# Helix-packing variants of a minibinder against a TetR-type domain

The site on this target sets a mixed chemical problem. Its center is greasy, with exposed aromatic and aliphatic side chains that need to be covered. Around that center lie arginines, an acidic residue and a glycine-containing loop, where polar groups need partners. A binder has to satisfy both kinds of surface at once, with a small number of side chains.

The target was the HTH tetR-type domain-containing protein from *Aureimonas ureilytica*; the TetR family is best known for DNA-binding transcriptional regulators. The binder was a 65-residue minibinder. Every structure and every change in binding described here was computed by a model that judges predicted interfaces; none was measured.

Target sequence: MVRADSPHRRSAAPQGSSRSAIVAAAEMLFLERGFGGVSVDELAAAAGVARRTLYNHFDSKEQIFAEVMSRMSADLAQALPPAVETMGDVKTVLRLVAEAVLEFQTRADYRALVSIVIAEGKQFEWLRGEFAQLNDPYLERFARFLSFLTEGQILACANPDLAARQFIGLFNEALFWPTLMGQSVTLGRQEVIDEAIGMFLLRYQGRS

Starting design: MSEEELEEKLKELSPEELEDFIFFLRFMVNIEQAKRKKKGLPPLTAEEIEELARETYEILKRMRR

Modelled complex:
Amino acid sequence: MVRADSPHRRSAAPQGSSRSAIVAAAEMLFLERGFGGVSVDELAAAAGVARRTLYNHFDSKEQIFAEVMSRMSADLAQALPPAVETMGDVKTVLRLVAEAVLEFQTRADYRALVSIVIAEGKQFEWLRGEFAQLNDPYLERFARFLSFLTEGQILACANPDLAARQFIGLFNEALFWPTLMGQSVTLGRQEVIDEAIGMFLLRYQGRS
Amino acid sequence: MSEEELEEKLKELSPEELEDFIFFLRFMVNIEQAKRKKKGLPPLTAEEIEELARETYEILKRMRR
Repeated sequence: MVRADSPHRRSAAPQGSSRSAIVAAAEMLFLERGFGGVSVDELAAAAGVARRTLYNHFDSKEQIFAEVMSRMSADLAQALPPAVETMGDVKTVLRLVAEAVLEFQTRADYRALVSIVIAEGKQFEWLRGEFAQLNDPYLERFARFLSFLTEGQILACANPDLAARQFIGLFNEALFWPTLMGQSVTLGRQEVIDEAIGMFLLRYQGRS
Repeated sequence: MSEEELEEKLKELSPEELEDFIFFLRFMVNIEQAKRKKKGLPPLTAEEIEELARETYEILKRMRR
């Protein structure tokens, strides 16, 4: 085999190291400049790799952005409380879910990604599809939890996917969306969450 | 179902199905432990946790249909 000392090879790093560097650079640049404001050459330069090395790992700028979204989705799914930390009834679990979702939504990277989709989604329609997939894994996990509670006759959710979305919506209108628009939250966080749980359980707690 | 029967059934689960079982079993245990703590009762015994495991398995089996 010929030696791999070609003049255009800048790095002998393992492929995983180069891939991670590309994704880290992409996360930083996309969050700063949006999707349309970053070129493949800028990504390669920021990652410290040749353009060819970048294309060895990714087919396109779109694929690189999808990887950033996928890592965010995994982080969000992991933010839901593990069962071992819940020491209570259904109210306690619902509170922990609400707090975990709200805490995750304070992350600058998550908020920047939401803003990119809003600002550029008309021009880059595929961005809306990628953002939907960001939230689907945690919503699916929460819906499966509600389905489990319904099968165990603790709740009565005929449509757990709908119920999961309803619960999230009950507090996001007051506690998340205004902050993304640069507005102050005027309602108390604890009261909003308490009322959301109350409304949810009034509708969905089993009566038998 | 015996403990041995449950163990055999659990071995037949996929990795994802086993993760669901473990997650929901922890939830059932946590709910019951919280109820007992509120009433000043002792925590669940190993036999009682085994009973919750059987219940959890049966719920998850029904959800697959």

In the starting model, most contacts came from the binder's helix 2. F23, F24, F27 and M28 covered target residues A83, V93, F145, F148 and L149. D20 formed a salt bridge with target R144, the N30 side chain hydrogen-bonded to the backbone of target T86, and A34 lay against target G88. From helix 3, I59 and M63 added contacts around target F148, while R62 paired with target E151.

## D20G

This variant carried one substitution in helix 2, D20G, and was predicted to diminish binding relative to the starting design. D20 had formed a salt bridge with target R144. Glycine has no side chain to replace it, and the loss of that charge pairing probably contributed. The model gave no reliable placement for the variant, so its new contacts could not be read. The starting design remained the running best.

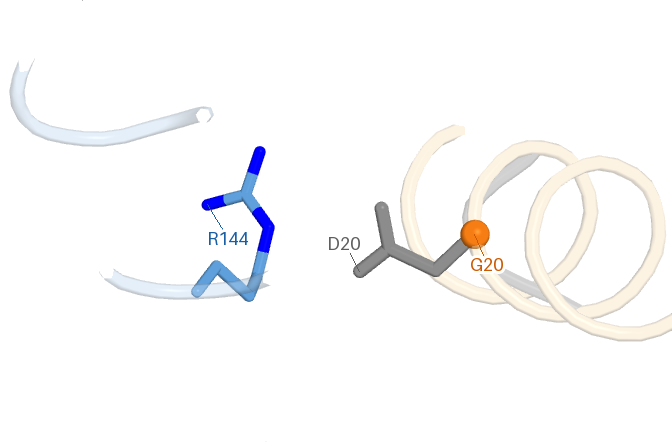
D20G laid onto the earlier design's pose, with the old side chain in gray, the new residue in orange and target R144 in blue. Each close-up shows one of several predicted models, with close polar atoms joined by dashes; the text counts only contacts that most of the models share.

## R26V

The next substitution, R26V, also in helix 2, was predicted to boost binding. R26 had made only slight contact with target V84, whereas V26 sat against target A83. A small nonpolar side chain probably suits this nonpolar surface better than a charged one. Elsewhere, M63 lost its contact with target E151. R26V was carried forward in the new running best.

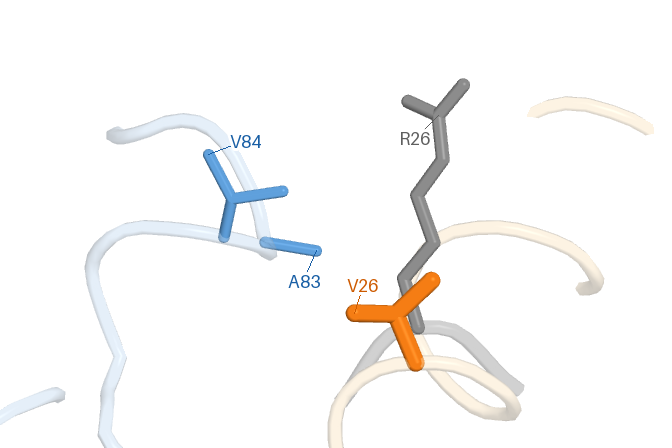
R26V beside target residues A83 and V84.

## F24H, F27L and I31T

Three helix 2 substitutions were made together, F24H, F27L and I31T, and predicted binding stayed about level with the running best. H24 kept target F148 but lost R144 and F145. L27 held on to D89, F145 and L149 while giving up T86, G88 and V93. T31 exchanged G88 for D89, V90 and I154, and its side chain hydrogen-bonded to the backbone of V90. Nearby, F23 gained V84 and M87, and V26 moved from A83 to M87. The new contacts may have offset the lost ones, but the separate effects are unknown. None of the three was kept.

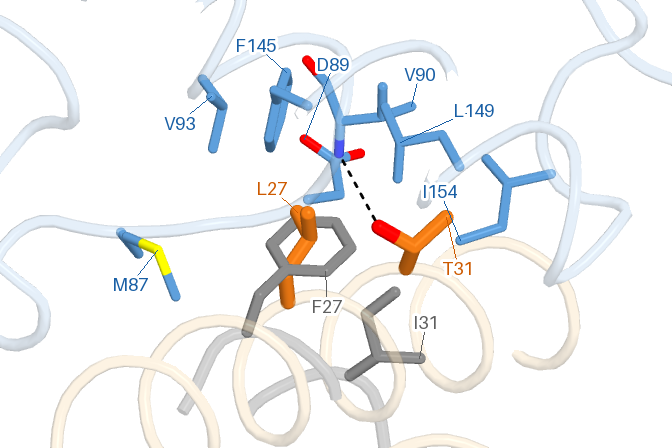
F27L and I31T among target residues M87, D89, V90, V93, F145, L149 and I154.

## F23M, V26W and M28I

Combining F23M, V26W and M28I was predicted to diminish binding by a large margin. In the running best, F23 covered target P82, A83 and F145, V26 touched A83, and M28 lay against F148. No trustworthy placement emerged for the variant, so the fate of those contacts is unclear. Tryptophan is far bulkier than valine and may have been hard to fit at position 26, though the blame cannot be assigned to any one substitution. The running best was unchanged.

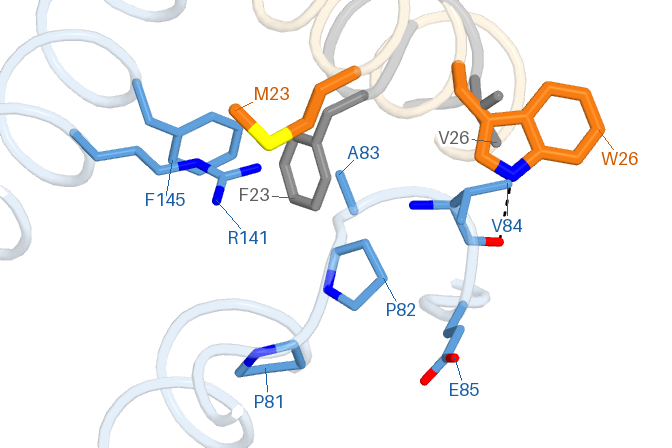
F23M and V26W near target residues P81, P82, A83, V84, E85, R141 and F145.

## F27H

With F27H as its only substitution, this variant was predicted to diminish binding. F27 had one of the broadest footprints in the interface, touching target T86, G88, D89, V93, F145 and L149. Histidine is also aromatic, but it is smaller and more polar, which probably suits the greasy part of that surface less well. The modelled position of the variant was too uncertain to show what replaced the old contacts. F27 stayed.

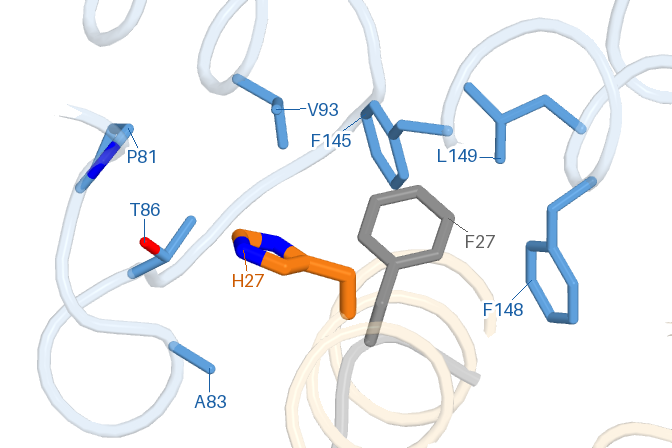
F27H with target residues P81, A83, T86, V93, F145, F148 and L149.

## F24Y

The single substitution F24Y left predicted binding about where it was. Y24 still rested on target F145 and F148, losing only the contact with R144. Next to it, F27 gained V90 and lost T86. Tyrosine keeps the aromatic ring, which may be why so little changed. The running best kept F24 at this stage.

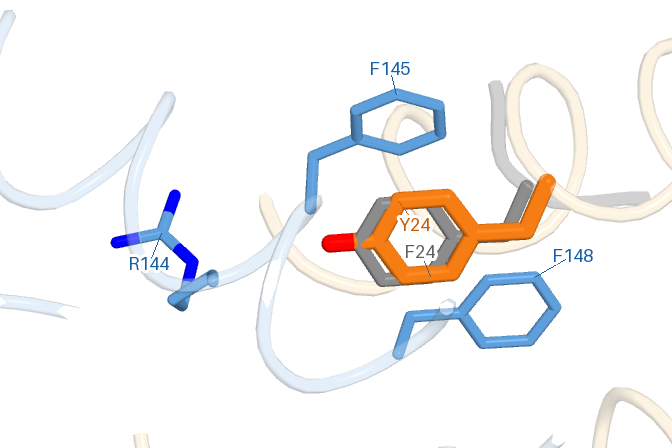
F24Y against target residues R144, F145 and F148.

## I31H

One substitution toward the far end of helix 2, I31H, was predicted to boost binding by a large margin. I31 had touched only target G88. H31 kept that contact, reached I154 as well, and its side chain hydrogen-bonded to the backbone of G88. Other residues gained too: V26 reached V84, M28 reached I154 and N30 reached M87. A larger ring that is also able to hydrogen-bond probably used this loop edge better than isoleucine did. I31H joined R26V in the new running best.

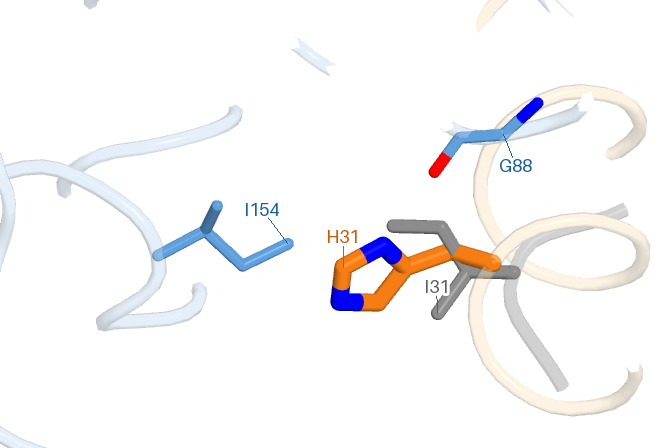
I31H beside target residues G88 and I154.

## E19D, V26L and N30M

This variant combined E19D, V26L and N30M, and was predicted to diminish binding. E19 had formed a salt bridge with target R141, while the shorter D19 made no lasting contact. L26 kept A83 but lost V84, and M30 still touched M87 as N30 had. The reduced contact at position 26 may have contributed, but nothing here separates the three substitutions. All were dropped.

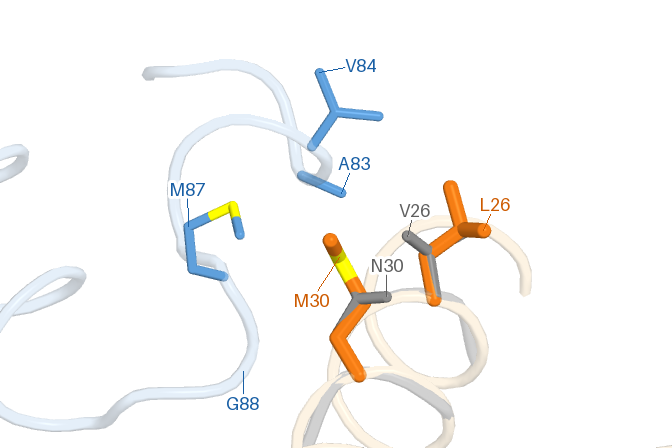
V26L and N30M near target residues A83, V84, M87 and G88.

## E19Q

On its own, E19Q was predicted to make little difference to binding. Glutamine has no charge, so the salt bridge with target R141 was gone and only a slight contact remained. N30 also lost its contact with M87. That the prediction hardly moved suggests the E19 salt bridge contributed little. E19 was retained in the running best.

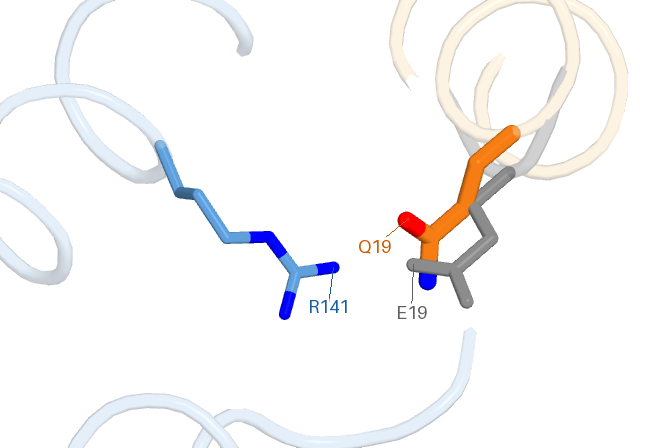
E19Q facing target residue R141.

## E16D, F27W and T56D

Two helix 2 substitutions, E16D and F27W, were joined by T56D in helix 3, and together they were predicted to diminish binding. E16 had paired with target R144, but D16 made no lasting contact, probably because its side chain is shorter. W27 preserved most of the F27 footprint, trading T86 for I154. D56 kept only a trace of T56's contact with F148. Which substitution did the most harm cannot be told, and the running best stood.

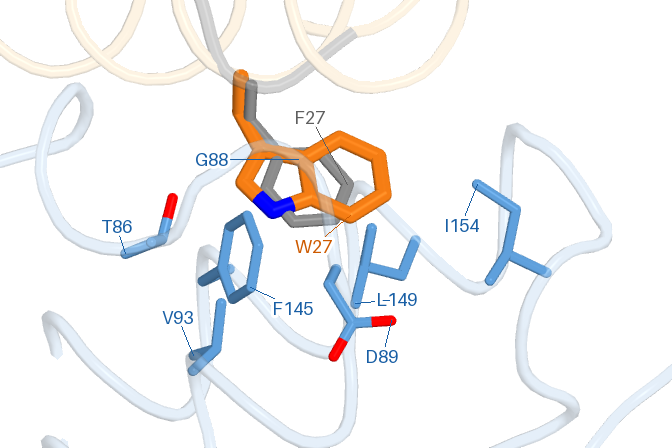
F27W among target residues T86, G88, D89, V93, F145, L149 and I154.

## E19D, F24L and M28R

Putting E19D, F24L and M28R together was predicted to diminish binding greatly. Before the change, E19 paired with target R141, F24 touched R144, F145 and F148, and M28 covered F148 and I154. The variant could not be placed with confidence, so its contacts remain unknown. An arginine at position 28 would bring a positive charge to a nonpolar surface, a likely but unproven part of the problem. Nothing was carried forward.

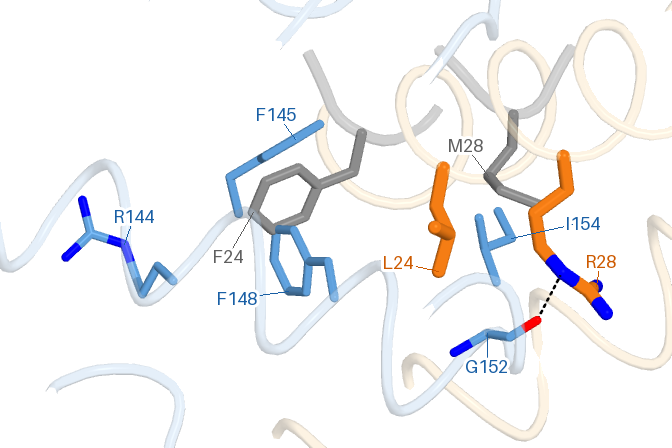
F24L and M28R near target residues R144, F145, F148, G152 and I154.

## N30I

The lone substitution N30I was predicted to diminish binding by a large margin. The contacts do not explain this: I30 still touched target M87, as N30 had, and added G88. One possible reason is the loss of the polar amide, which had hydrogen-bonded to the backbone of T86 in the starting model, though not in the running best. N30 was kept.

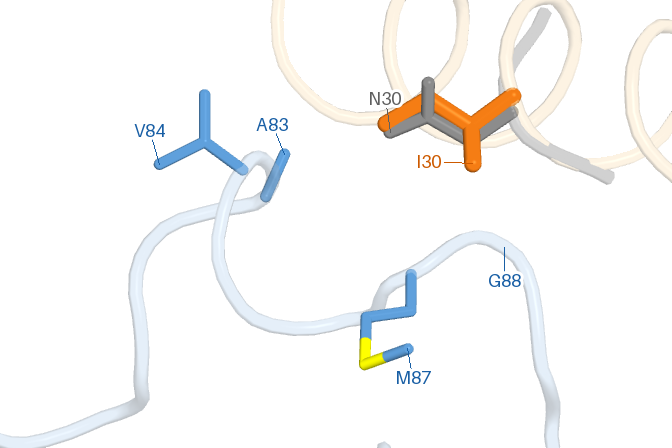
N30I with target residues A83, V84, M87 and G88.

## F24Y, H31Y and L60Q

This variant joined F24Y and H31Y in helix 2 with L60Q in helix 3, and was predicted to boost binding. Y24 kept target F145 and F148 but lost R144. Y31 still touched G88 and I154, without the hydrogen bond H31 had made. Position 60 had no lasting target contact before or after, and N30 lost M87. These contacts do not account for the gain. It may reflect the aromatic ring retained at position 31, but no variant isolated H31Y or L60Q. All three substitutions entered the running best, alongside V26.

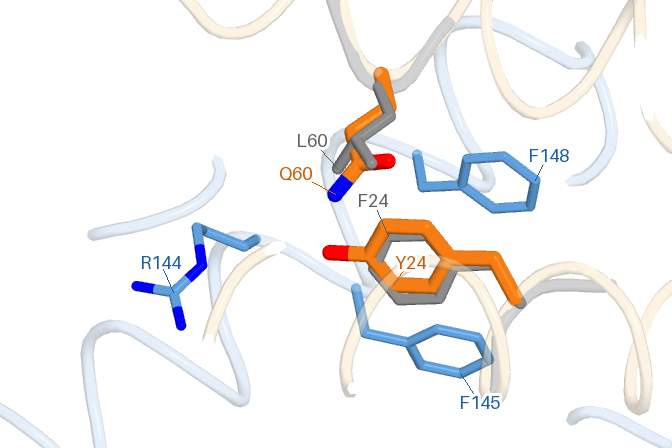
F24Y and L60Q, shown with target residues R144, F145 and F148.

## E19L, Y24R and Y31R

The combination of E19L, Y24R and Y31R was predicted to diminish binding severely. In the running best, E19 made slight contact with target R141, Y24 covered F145 and F148, and Y31 lay against G88 and I154. The model found no dependable arrangement for the variant. Replacing two aromatic rings with charged arginines at largely nonpolar contacts probably hurt, although the three effects remain entangled. The running best kept its tyrosines.

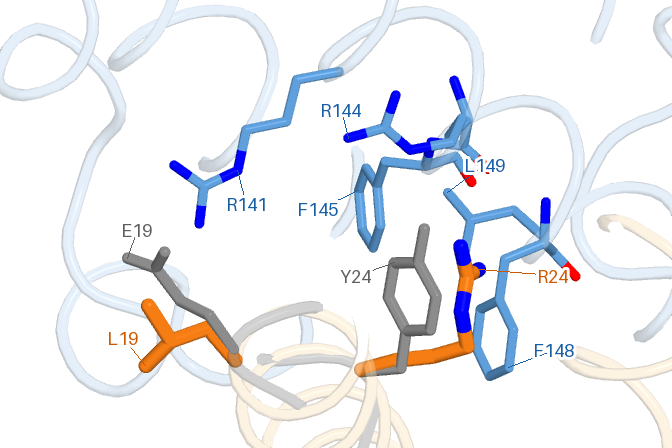
E19L and Y24R laid onto the earlier design's pose, with target residues R141, R144, F145, F148 and L149.

## E16F, M28E and R62E

Here E16F and M28E in helix 2 were combined with R62E in helix 3, and the variant was predicted to diminish binding by a wide margin. F16 lost the salt bridge with target R144 and made only slight contact with Q78. E28 retained weak contact with F148 and I154, while E62 lost R62's salt bridge with E151. Placing glutamate where it would face another acid is a plausible cause, but the substitutions were not tested apart. None was adopted.

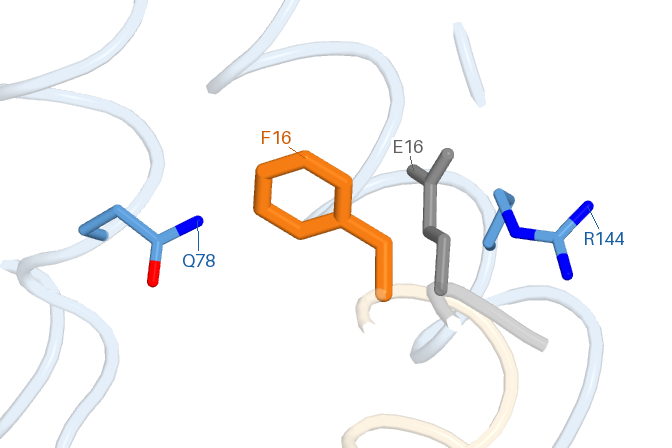
E16F near target residues Q78 and R144.

## The final design

The overall best was the design carrying R26V, F24Y, I31Y (reached through I31H) and L60Q. It was predicted to bind far better than the starting design, and its interface was modelled with confidence. D20 now paired with both R141 and R144 of the target.

Final design: MSEEELEEKLKELSPEELEDFIFYLVFMVNYEQAKRKKKGLPPLTAEEIEELARETYEIQKRMRR

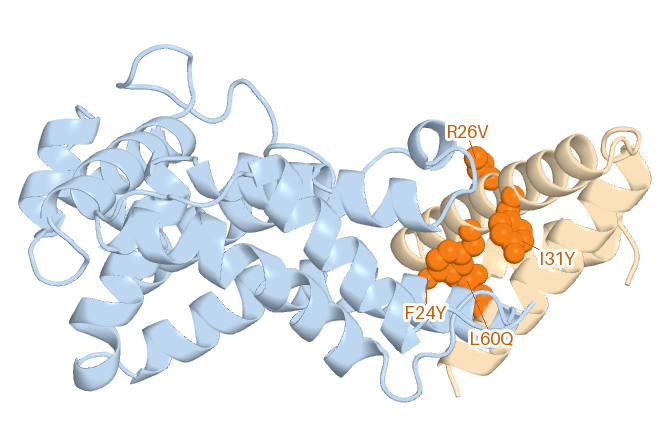
The whole final complex, with the target in pale blue, the binder in pale orange and the side chains that differ from the start as orange spheres.

## What this target wants from a binder

The predictions favored a helix that lays nonpolar and aromatic side chains over the target's greasy center. Position 27 carried the broadest contact there, and phenylalanine was preferred to histidine; leucine held level only in a combination. Position 24 tolerated tyrosine in place of phenylalanine, while leucine and arginine appeared only in combinations that fared much worse. Position 26 favored small, nonpolar valine over arginine. F23 and M28 are best left alone, since every variant that changed them fell far behind, though always with other substitutions present.

At position 31, by the target's G88 and I154, histidine was strongly preferred to isoleucine. Tyrosine also did well, in company with other changes, while arginine appeared in a variant that did badly. Position 30 favored asparagine over isoleucine, for reasons the contacts leave open.

Around the rim, charge should complement the target. An acid at position 20 was favored opposite the target's arginines. E16 and R62 made similar pairings with R144 and E151, but their value was never isolated. E19 appeared dispensable when changed to glutamine. The main things to avoid are charges over the greasy center and losing the acid at position 20.